User: The target is the Bacillota UPF0251 protein SANA_04950, or possibly one domain of it: MPRPRKHRRIGQGPRFGAFGPDGHPDVENVILQLEEMESLRLMDLEHLDQQACAERMGISRTTFQRIYKIARQKVAESIIEGKRLLIEEACSCPQCQEKRNKSTRL

The starting antibody Fv is: VH: QVQLQESGPGLVKPSQTLSLTCTVSAYSNFDEGAWNWIRQHPGKGLEWIGYIFSKDIARYNPSLKSRVTISRDTSKNQFSLKLSSVTAADTAVYYCARYSINYGLASWGQGTTLTVSS VL: DIQMTQSPSSLSASVGDRVTITCRASQNLYRLLAWYQQKPGKVPKPLIYSVSRLQSGVPSRFSGSGSGTDFTLTISSLQPEDVATYFCHQSLDKHFTFGAGTKLELK

Modelled complex:
């Protein structure tokens, strides 16, 4: 199973870290990765084609397609099944920050 | 803006059941948000007791679960706490608060003091 | 259940000082971490939600940061009215927990 490149670039962080039914703090969670969220932003808010999205993120078009498909599936799961969508954040330790800097473009 | 106000007896004898009520105004949909009870012992920090939410489902602090019941009465815009078999260790200020996923515990009542004494 | 460890338990600082209070969780909270301010004799007041978002009416000298398990509340320039106890709170788990609190006093 291929994994995302270490040097993926993420344009914007999330404004909120959780989405879900208000007043249901014990629902199941769906974890959306930062690159999955970025794929939605580039495709559906910026309206770039897949090739341009992949270039912006520093990955192949095929890798982008898989990330975007997974991202859409996770959003659909959270909405349809009433689950809490959580945005995965990199930890703030030096090692995690260094890894995040390699995978996220500022 | 939702407003919350606790009410209760102020003084309870050991072994009795404490009953507190939170009256909610300016908001009528109890299915939005989770409706919490929180307490604070003298000179101590905040202890979460539990909440009630949609379809009258409640969740409780495991350390209190055997003695706690939270219920709601939507016709009166109220939710309530019962704590059984109280001792002096249950002396505290009791707060009600509304939780929302976007804003946390954004609305609190003013608190009501409960003293357990012979 | 998720354990929340605040440090320090208390501190004293002078007006104008930069103050930092930390909160550590026993597991990744994602962004489901909030801060509450309780002035002496008062009800806790919402201060910060989602790690870093200021509640309405909170002065810009307050900020929150962190991710994963490590979170920080910062007051950039302490004011006399900031004397309070500060609590972190997690809402990731169905059983909410507060940190033990940090009592901030003015020198």
């Amino acid at each position: 199973m291929p994994r995302p490149r270490k040097h993926r670039r993420i344009g914007q962080g999330p404004r909120f870290g959780a989405f879900g039914p208000d007043g249901h703090p014990d629902v199941e969670n769906v974890i959306l990765q930062l690159e999955e969220m970025e794929s939605l932003r580039l495709m559906d808010l910026e309206h770039l084609d897949q090739q341009a999205c992949a270039e912006r993120m520093g990955i192949s078009r095929t890798t982008f397609q898989r990330i975007y498909k997974i991202a859409r599936q996770k959003v659909a799961e959270s909405i349809i099944e009433g689950k809490r969508l959580l945005i995965e954040e990199a930890c703030s330790c030096p090692q995690c920050q260094e890894k995040r800097n390699k995978s996220t473009r500022l | 803006q939702v407003q919350l106000q606790e009410s209760g007896p102020g003084l309870v004898k050991p072994s009795q059941t404490l009953s507190l009520t939170c009256t909610v105004s300016a908001y009528s949909n109890f299915d939005e948000g989770a409706w919490n009870w929180i307490r604070q012992h003298p000179g101590k920090g905040l202890e979460w007791i539990g909440y009630i939410f949609s379809k009258d489902i409640a969740r409780y602090n495991p350390s209190l679960k055997s003695r706690v019941t939270i219920s709601r009465d939507t016709s009166k815009n109220q939710f309530s706490l019962k704590l059984s078999s109280v001792t002096a260790a249950d002396t505290a200020v009791y707060y009600c608060a509304r939780y929302s996923i976007n804003y946390g515990l954004a609305s609190w009542g003013q608190g009501t003091t409960l003293t357990v004494s012979s | 259940d998720i354990q929340m460890t605040q440090s320090p338990s208390s501190l004293s600082a002078s007006v104008g000082d930069r103050v930092t209070i930390t909160c550590r969780a026993s597991q990744n909270l994602y962004r489901l971490l909030a801060w509450y301010q309780q002035k002496p004799g008062k009800v806790p007041k919402p201060l910060i939600y989602s790690v870093s978002r200021l509640q309405s009416g909170v002065p810009s000298r307050f900020s929150g940061s962190g991710s994963g398990t490590d979170f920080t509340l910062t007051i950039s320039s302490l004011q006399p009215e900031d004397v309070a106890t500060y609590f972190c709170h997690q809402s990731l788990d169905k059983h909410f927990t507060f940190g033990a609190g940090t009592k901030l006093e003015l020198k």

Where is the site?

Advisor: It spans the target's P14 to D26 loop, strand residues N29, I31, R84, L86 and I87, and the loop around E89. Numbering is sequential along each chain. All structures and binding changes here come from a model's predictions, not from measurements.

User: Heavy D56, in CDR-H2, has no steady target contact. Should the D56G mutant be considered a downgrade from the starting baseline?

Advisor: No, it is predicted to be a lateral move, so the baseline stays. Glycine makes no steady contact either, so the lost charge probably matters little.

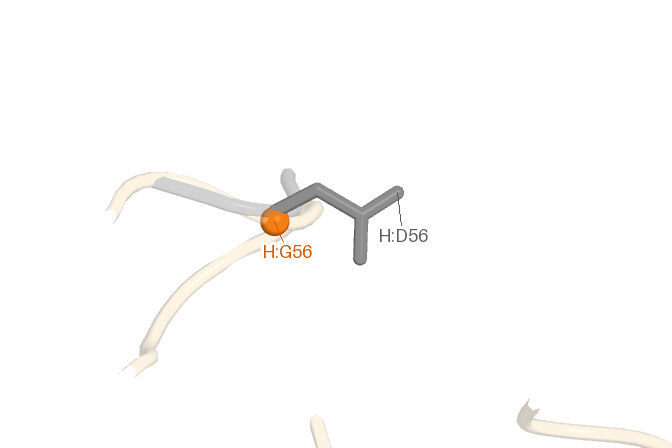
Heavy D56G, with no target residue near enough to draw; close-ups show old side chains in gray, new ones in orange and target residues in blue. In every panel, a dashed line is a polar contact in that particular model; the text counts only contacts that most of the models share.

User: Heavy S100, in CDR-H3, grazes target D22. Is S100A harmful or helpful?

Advisor: Neither; it is modelled as roughly neutral and is not kept. Alanine also just brushes D22, suggesting that the hydroxyl contributes little.

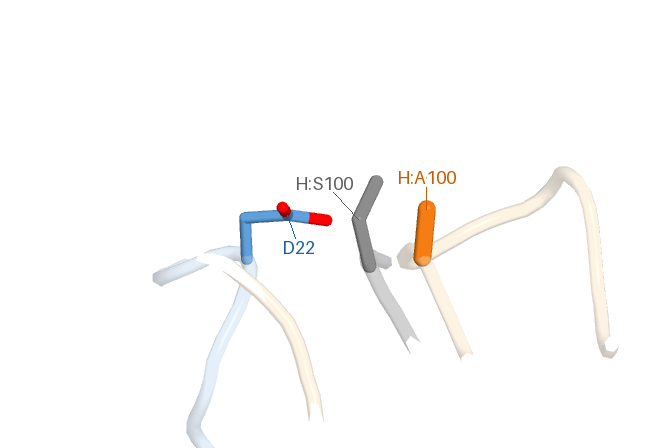
Heavy S100A beside target D22.

User: Light L92, in CDR-L3, has a backbone hydrogen bond with target R84. What does L92E do to binding strength?

Advisor: Predicted strength increases, and this becomes the baseline. Glutamate keeps that bond, adds a backbone hydrogen bond with target N29 and lies against L86. Light Y30 leaves L86 but pairs its backbone with target E89, while light R31 bonds to the backbone of target I87. The gain may come from this wider polar network, as no salt bridge to R84 appears.

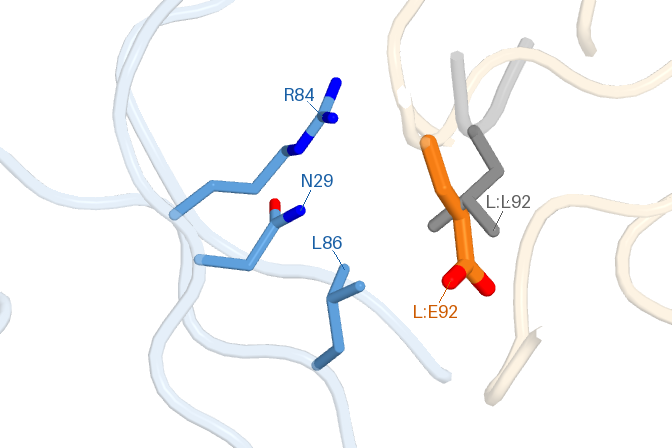
Light L92E with target N29, R84 and L86.

User: Light L32, in CDR-L1, rests on target R84 and L86. Does the L32I mutant lose affinity?

Advisor: Yes, predicted affinity falls, so leucine stays. Isoleucine touches the same residues, so the contacts do not explain the loss. Its branching nearer the backbone may fit less well.

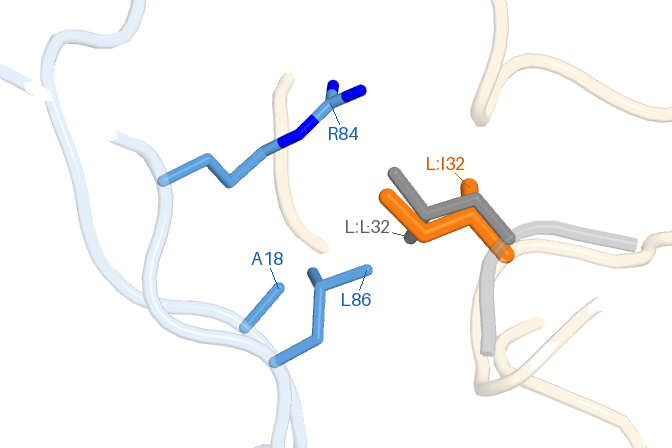
Light L32I with target A18, R84 and L86.

User: Heavy F53, in CDR-H2, lies along target G23, H24, P25 and D26. Does F53N improve or worsen binding?

Advisor: It improves predicted binding and joins the baseline. Asparagine hydrogen-bonds to H24 and the backbone of G23, and heavy Y51 gains a bond to the backbone of target D26. This polar stretch seems to suit a small amide better than a ring that cannot make such bonds.

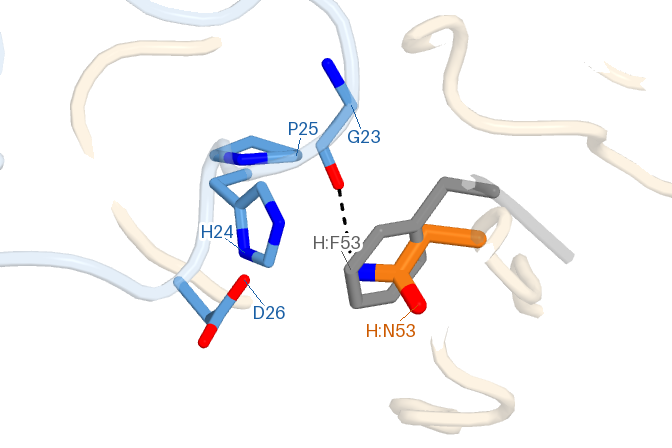
Heavy F53N with target G23, H24, P25 and D26.

User: Next door, heavy S54 has no lasting target contact. Does S54A hurt or help?

Advisor: Neither, by the prediction, and serine stays. Alanine has no lasting contact either, so the hydroxyl looks dispensable.

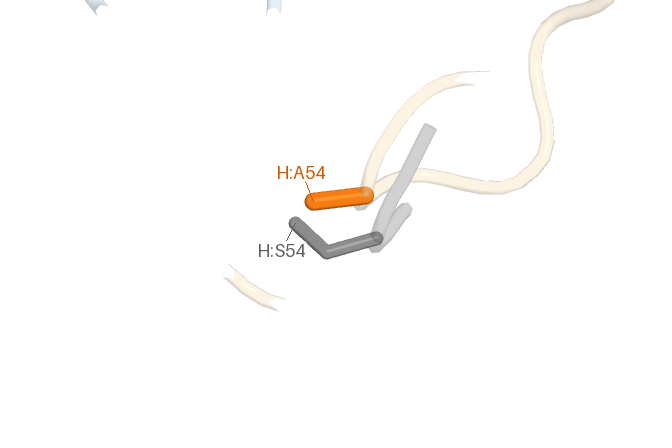
Heavy S54A, with no target residue near enough to draw.

User: Light Y49, in the framework, has no steady target contact in this baseline. Is Y49W a downgrade?

Advisor: No, the computed result is about level, and the baseline stands. The larger ring reaches target F16, but that contact apparently adds little.

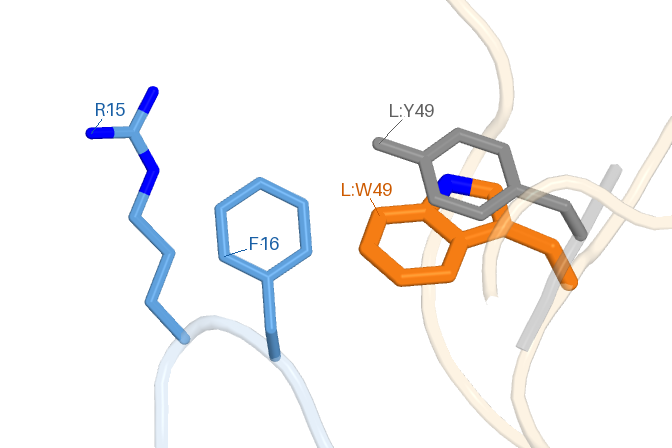
Light Y49W near target R15 and F16.

User: Heavy G33, in CDR-H1, only skims target D22 and G23. Is G33H harmful or helpful?

Advisor: Helpful in the model, so it is carried forward. Histidine settles against D22, and heavy A34 gains a backbone-to-backbone hydrogen bond with that residue. Heavy N53 trades its bond to target G23 for one to D26, while heavy Y51 now leans on D26 without bonding to it. The added side chain plausibly fills a gap and helps align the backbones.

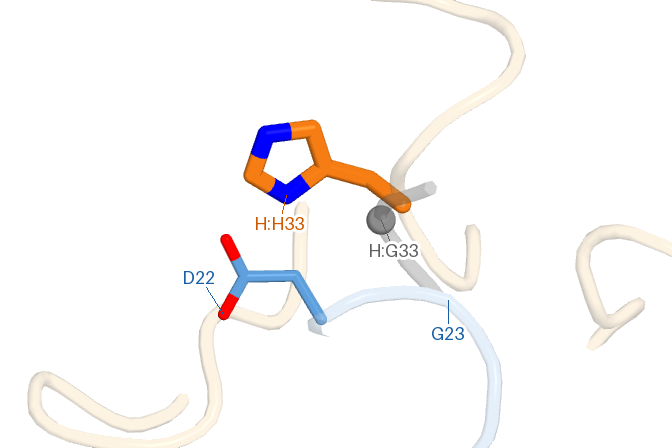
Heavy G33H with target D22 and G23.

User: Heavy Y51, in CDR-H2, sits against target P25 and D26. How does Y51I affect binding strength?

Advisor: Predicted strength drops sharply, so tyrosine stays. Isoleucine merely grazes target G23. Heavy I57 picks up P25, but heavy E32 and A34 lose their backbone bonds to target G23 and D22, and heavy H33 leaves D22. Aromatic rings stack well on proline, and this one probably holds the loop in place for CDR-H1.

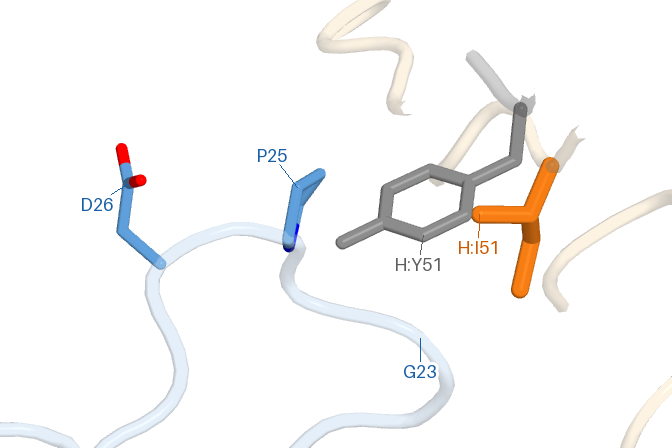
Heavy Y51I with target G23, P25 and D26.

User: Light R31, in CDR-L1, touches target G17, bonds to the backbone of I87 and forms a salt bridge with E89. Does R31Y lose affinity?

Advisor: Yes, a large loss is predicted, and arginine stays. Tyrosine contacts target G17 and A18 and bonds to the G17 backbone, but gives up I87 and E89. A neutral ring seems a poor substitute for a long, positive side chain beside that glutamate.

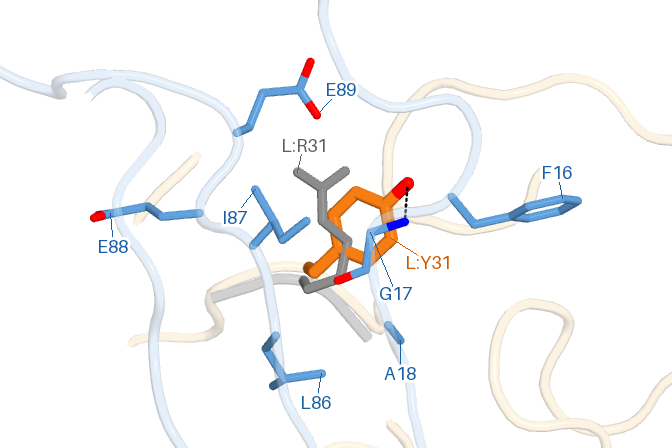
Light R31Y with target G17, A18, I87 and E89 among the surrounding residues.

User: Back at heavy Y51, which covers target P25 and D26, does Y51P improve or worsen binding?

Advisor: It greatly worsens predicted binding and is dropped. Proline has no steady target contact, and the same CDR-H1 contacts vanish as with isoleucine. Proline may also strain the backbone, but the shared loss points to the missing tyrosine side chain.

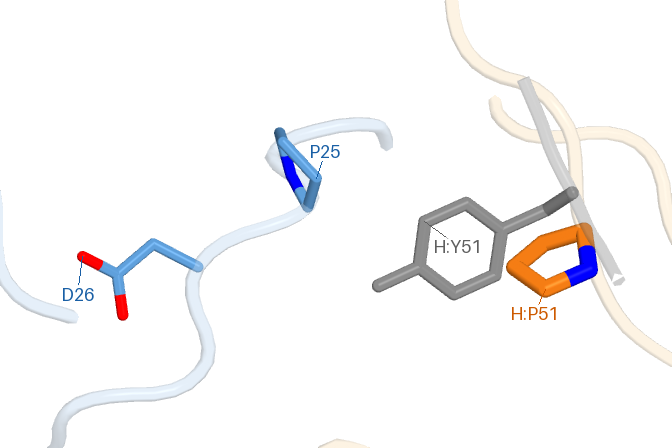
Heavy Y51P with target P25 and D26.

User: Light Y30, in CDR-L1, lies on target I31 and E88 and pairs its backbone with E89. Does Y30D hurt or help?

Advisor: It is predicted to hurt badly, so tyrosine stays. The model cannot place this mutant reliably, leaving its contacts unknown. Aspartate would plausibly cover I31 poorly and repel the target's two glutamates.

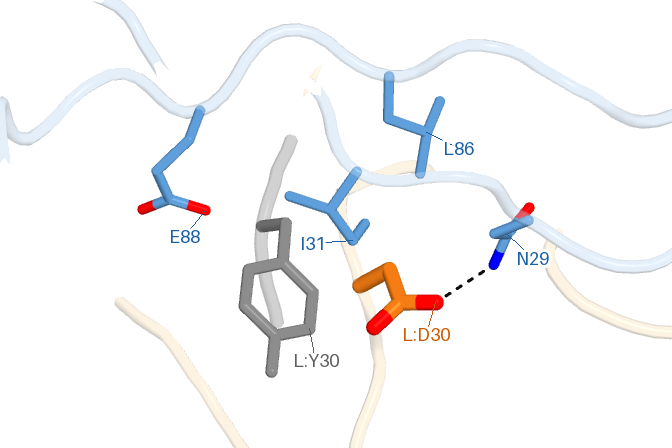
Light Y30D with target N29, I31, L86 and E88.

User: Light V51, in CDR-L2, touches target E89. Is V51N a downgrade?

Advisor: No, it is computed to be about even, and valine stays. Asparagine hardly reaches E89, which suggests that this contact is peripheral.

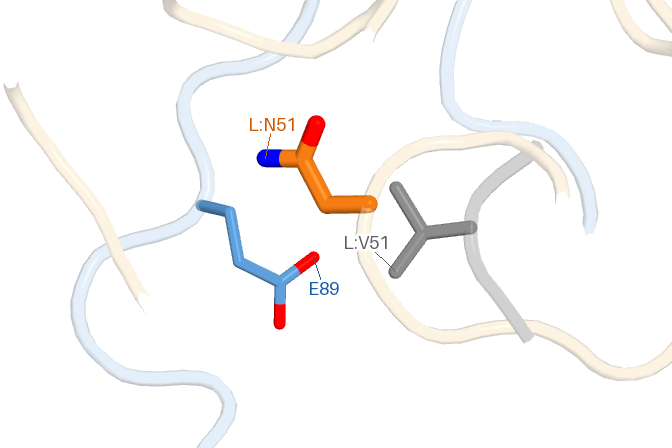
Light V51N beside target E89.

User: Light F96, in CDR-L3, presses on target P25. Is F96L harmful or helpful?

Advisor: Harmful in the prediction, so phenylalanine stays. Leucine has no steady target contact, and heavy A34 loses its backbone bond to target D22. Being hydrophobic seems insufficient here without the ring's reach and flat face.

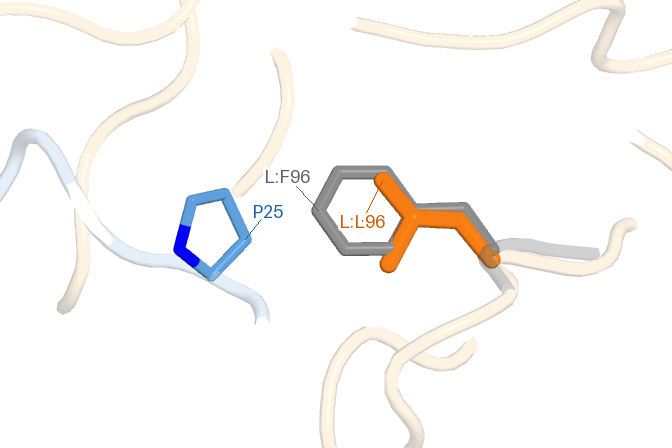
Light F96L beside target P25.

User: Light L32 now rests on target L86 alone. What does L32A do to binding strength?

Advisor: Predicted strength falls steeply, and leucine stays. No dependable arrangement of the complex emerges, so any reason is tentative. Alanine is probably too short to reach L86, and together with the isoleucine result this suggests that both size and shape matter.

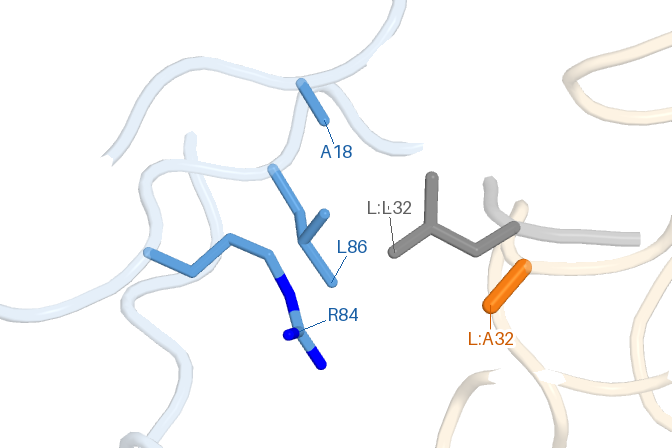
Light L32A with target A18, R84 and L86.

User: Which design is best overall, and what does this target want?

Advisor: The best carries light L92E, heavy F53N and heavy G33H: VH: QVQLQESGPGLVKPSQTLSLTCTVSAYSNFDEHAWNWIRQHPGKGLEWIGYINSKDIARYNPSLKSRVTISRDTSKNQFSLKLSSVTAADTAVYYCARYSINYGLASWGQGTTLTVSS VL: DIQMTQSPSSLSASVGDRVTITCRASQNLYRLLAWYQQKPGKVPKPLIYSVSRLQSGVPSRFSGSGSGTDFTLTISSLQPEDVATYFCHQSEDKHFTFGAGTKLELK

Its interface is modelled with confidence, and its predicted binding is far better than the start's.

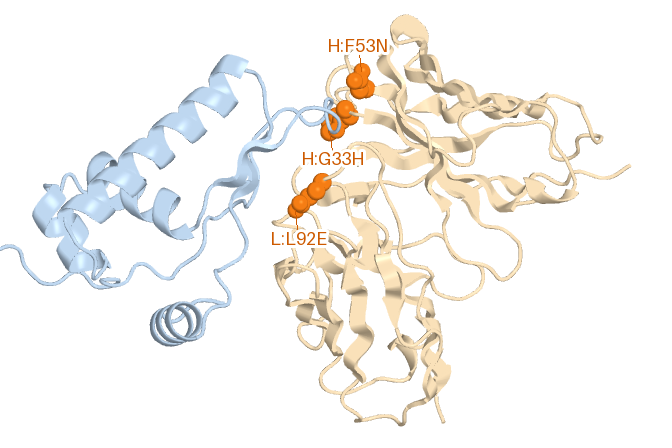
The whole final complex, with the target pale blue, the binder pale orange and side chains that differ from the start as orange spheres.

Along the target's D22 to D26 loop, the predictions favor aromatic rings on P25 from heavy Y51 and light F96, flanked by polar side chains: histidine at heavy 33 against D22 and asparagine at heavy 53 for hydrogen bonding. Heavy I101 and R59 also contact the target, though no replacement tests them.

On the strand side, they favor glutamate at light 92 by target N29 and R84, leucine at light 32 on L86, tyrosine at light 30 over I31, and arginine at light 31 to pair with E89.

They argue against removing the rings around P25, shortening or reshaping light L32, putting an acid at light 30, or giving up the charge at light 31. The replacements at heavy 54, 56 and 100 and light 49 and 51 make little predicted difference.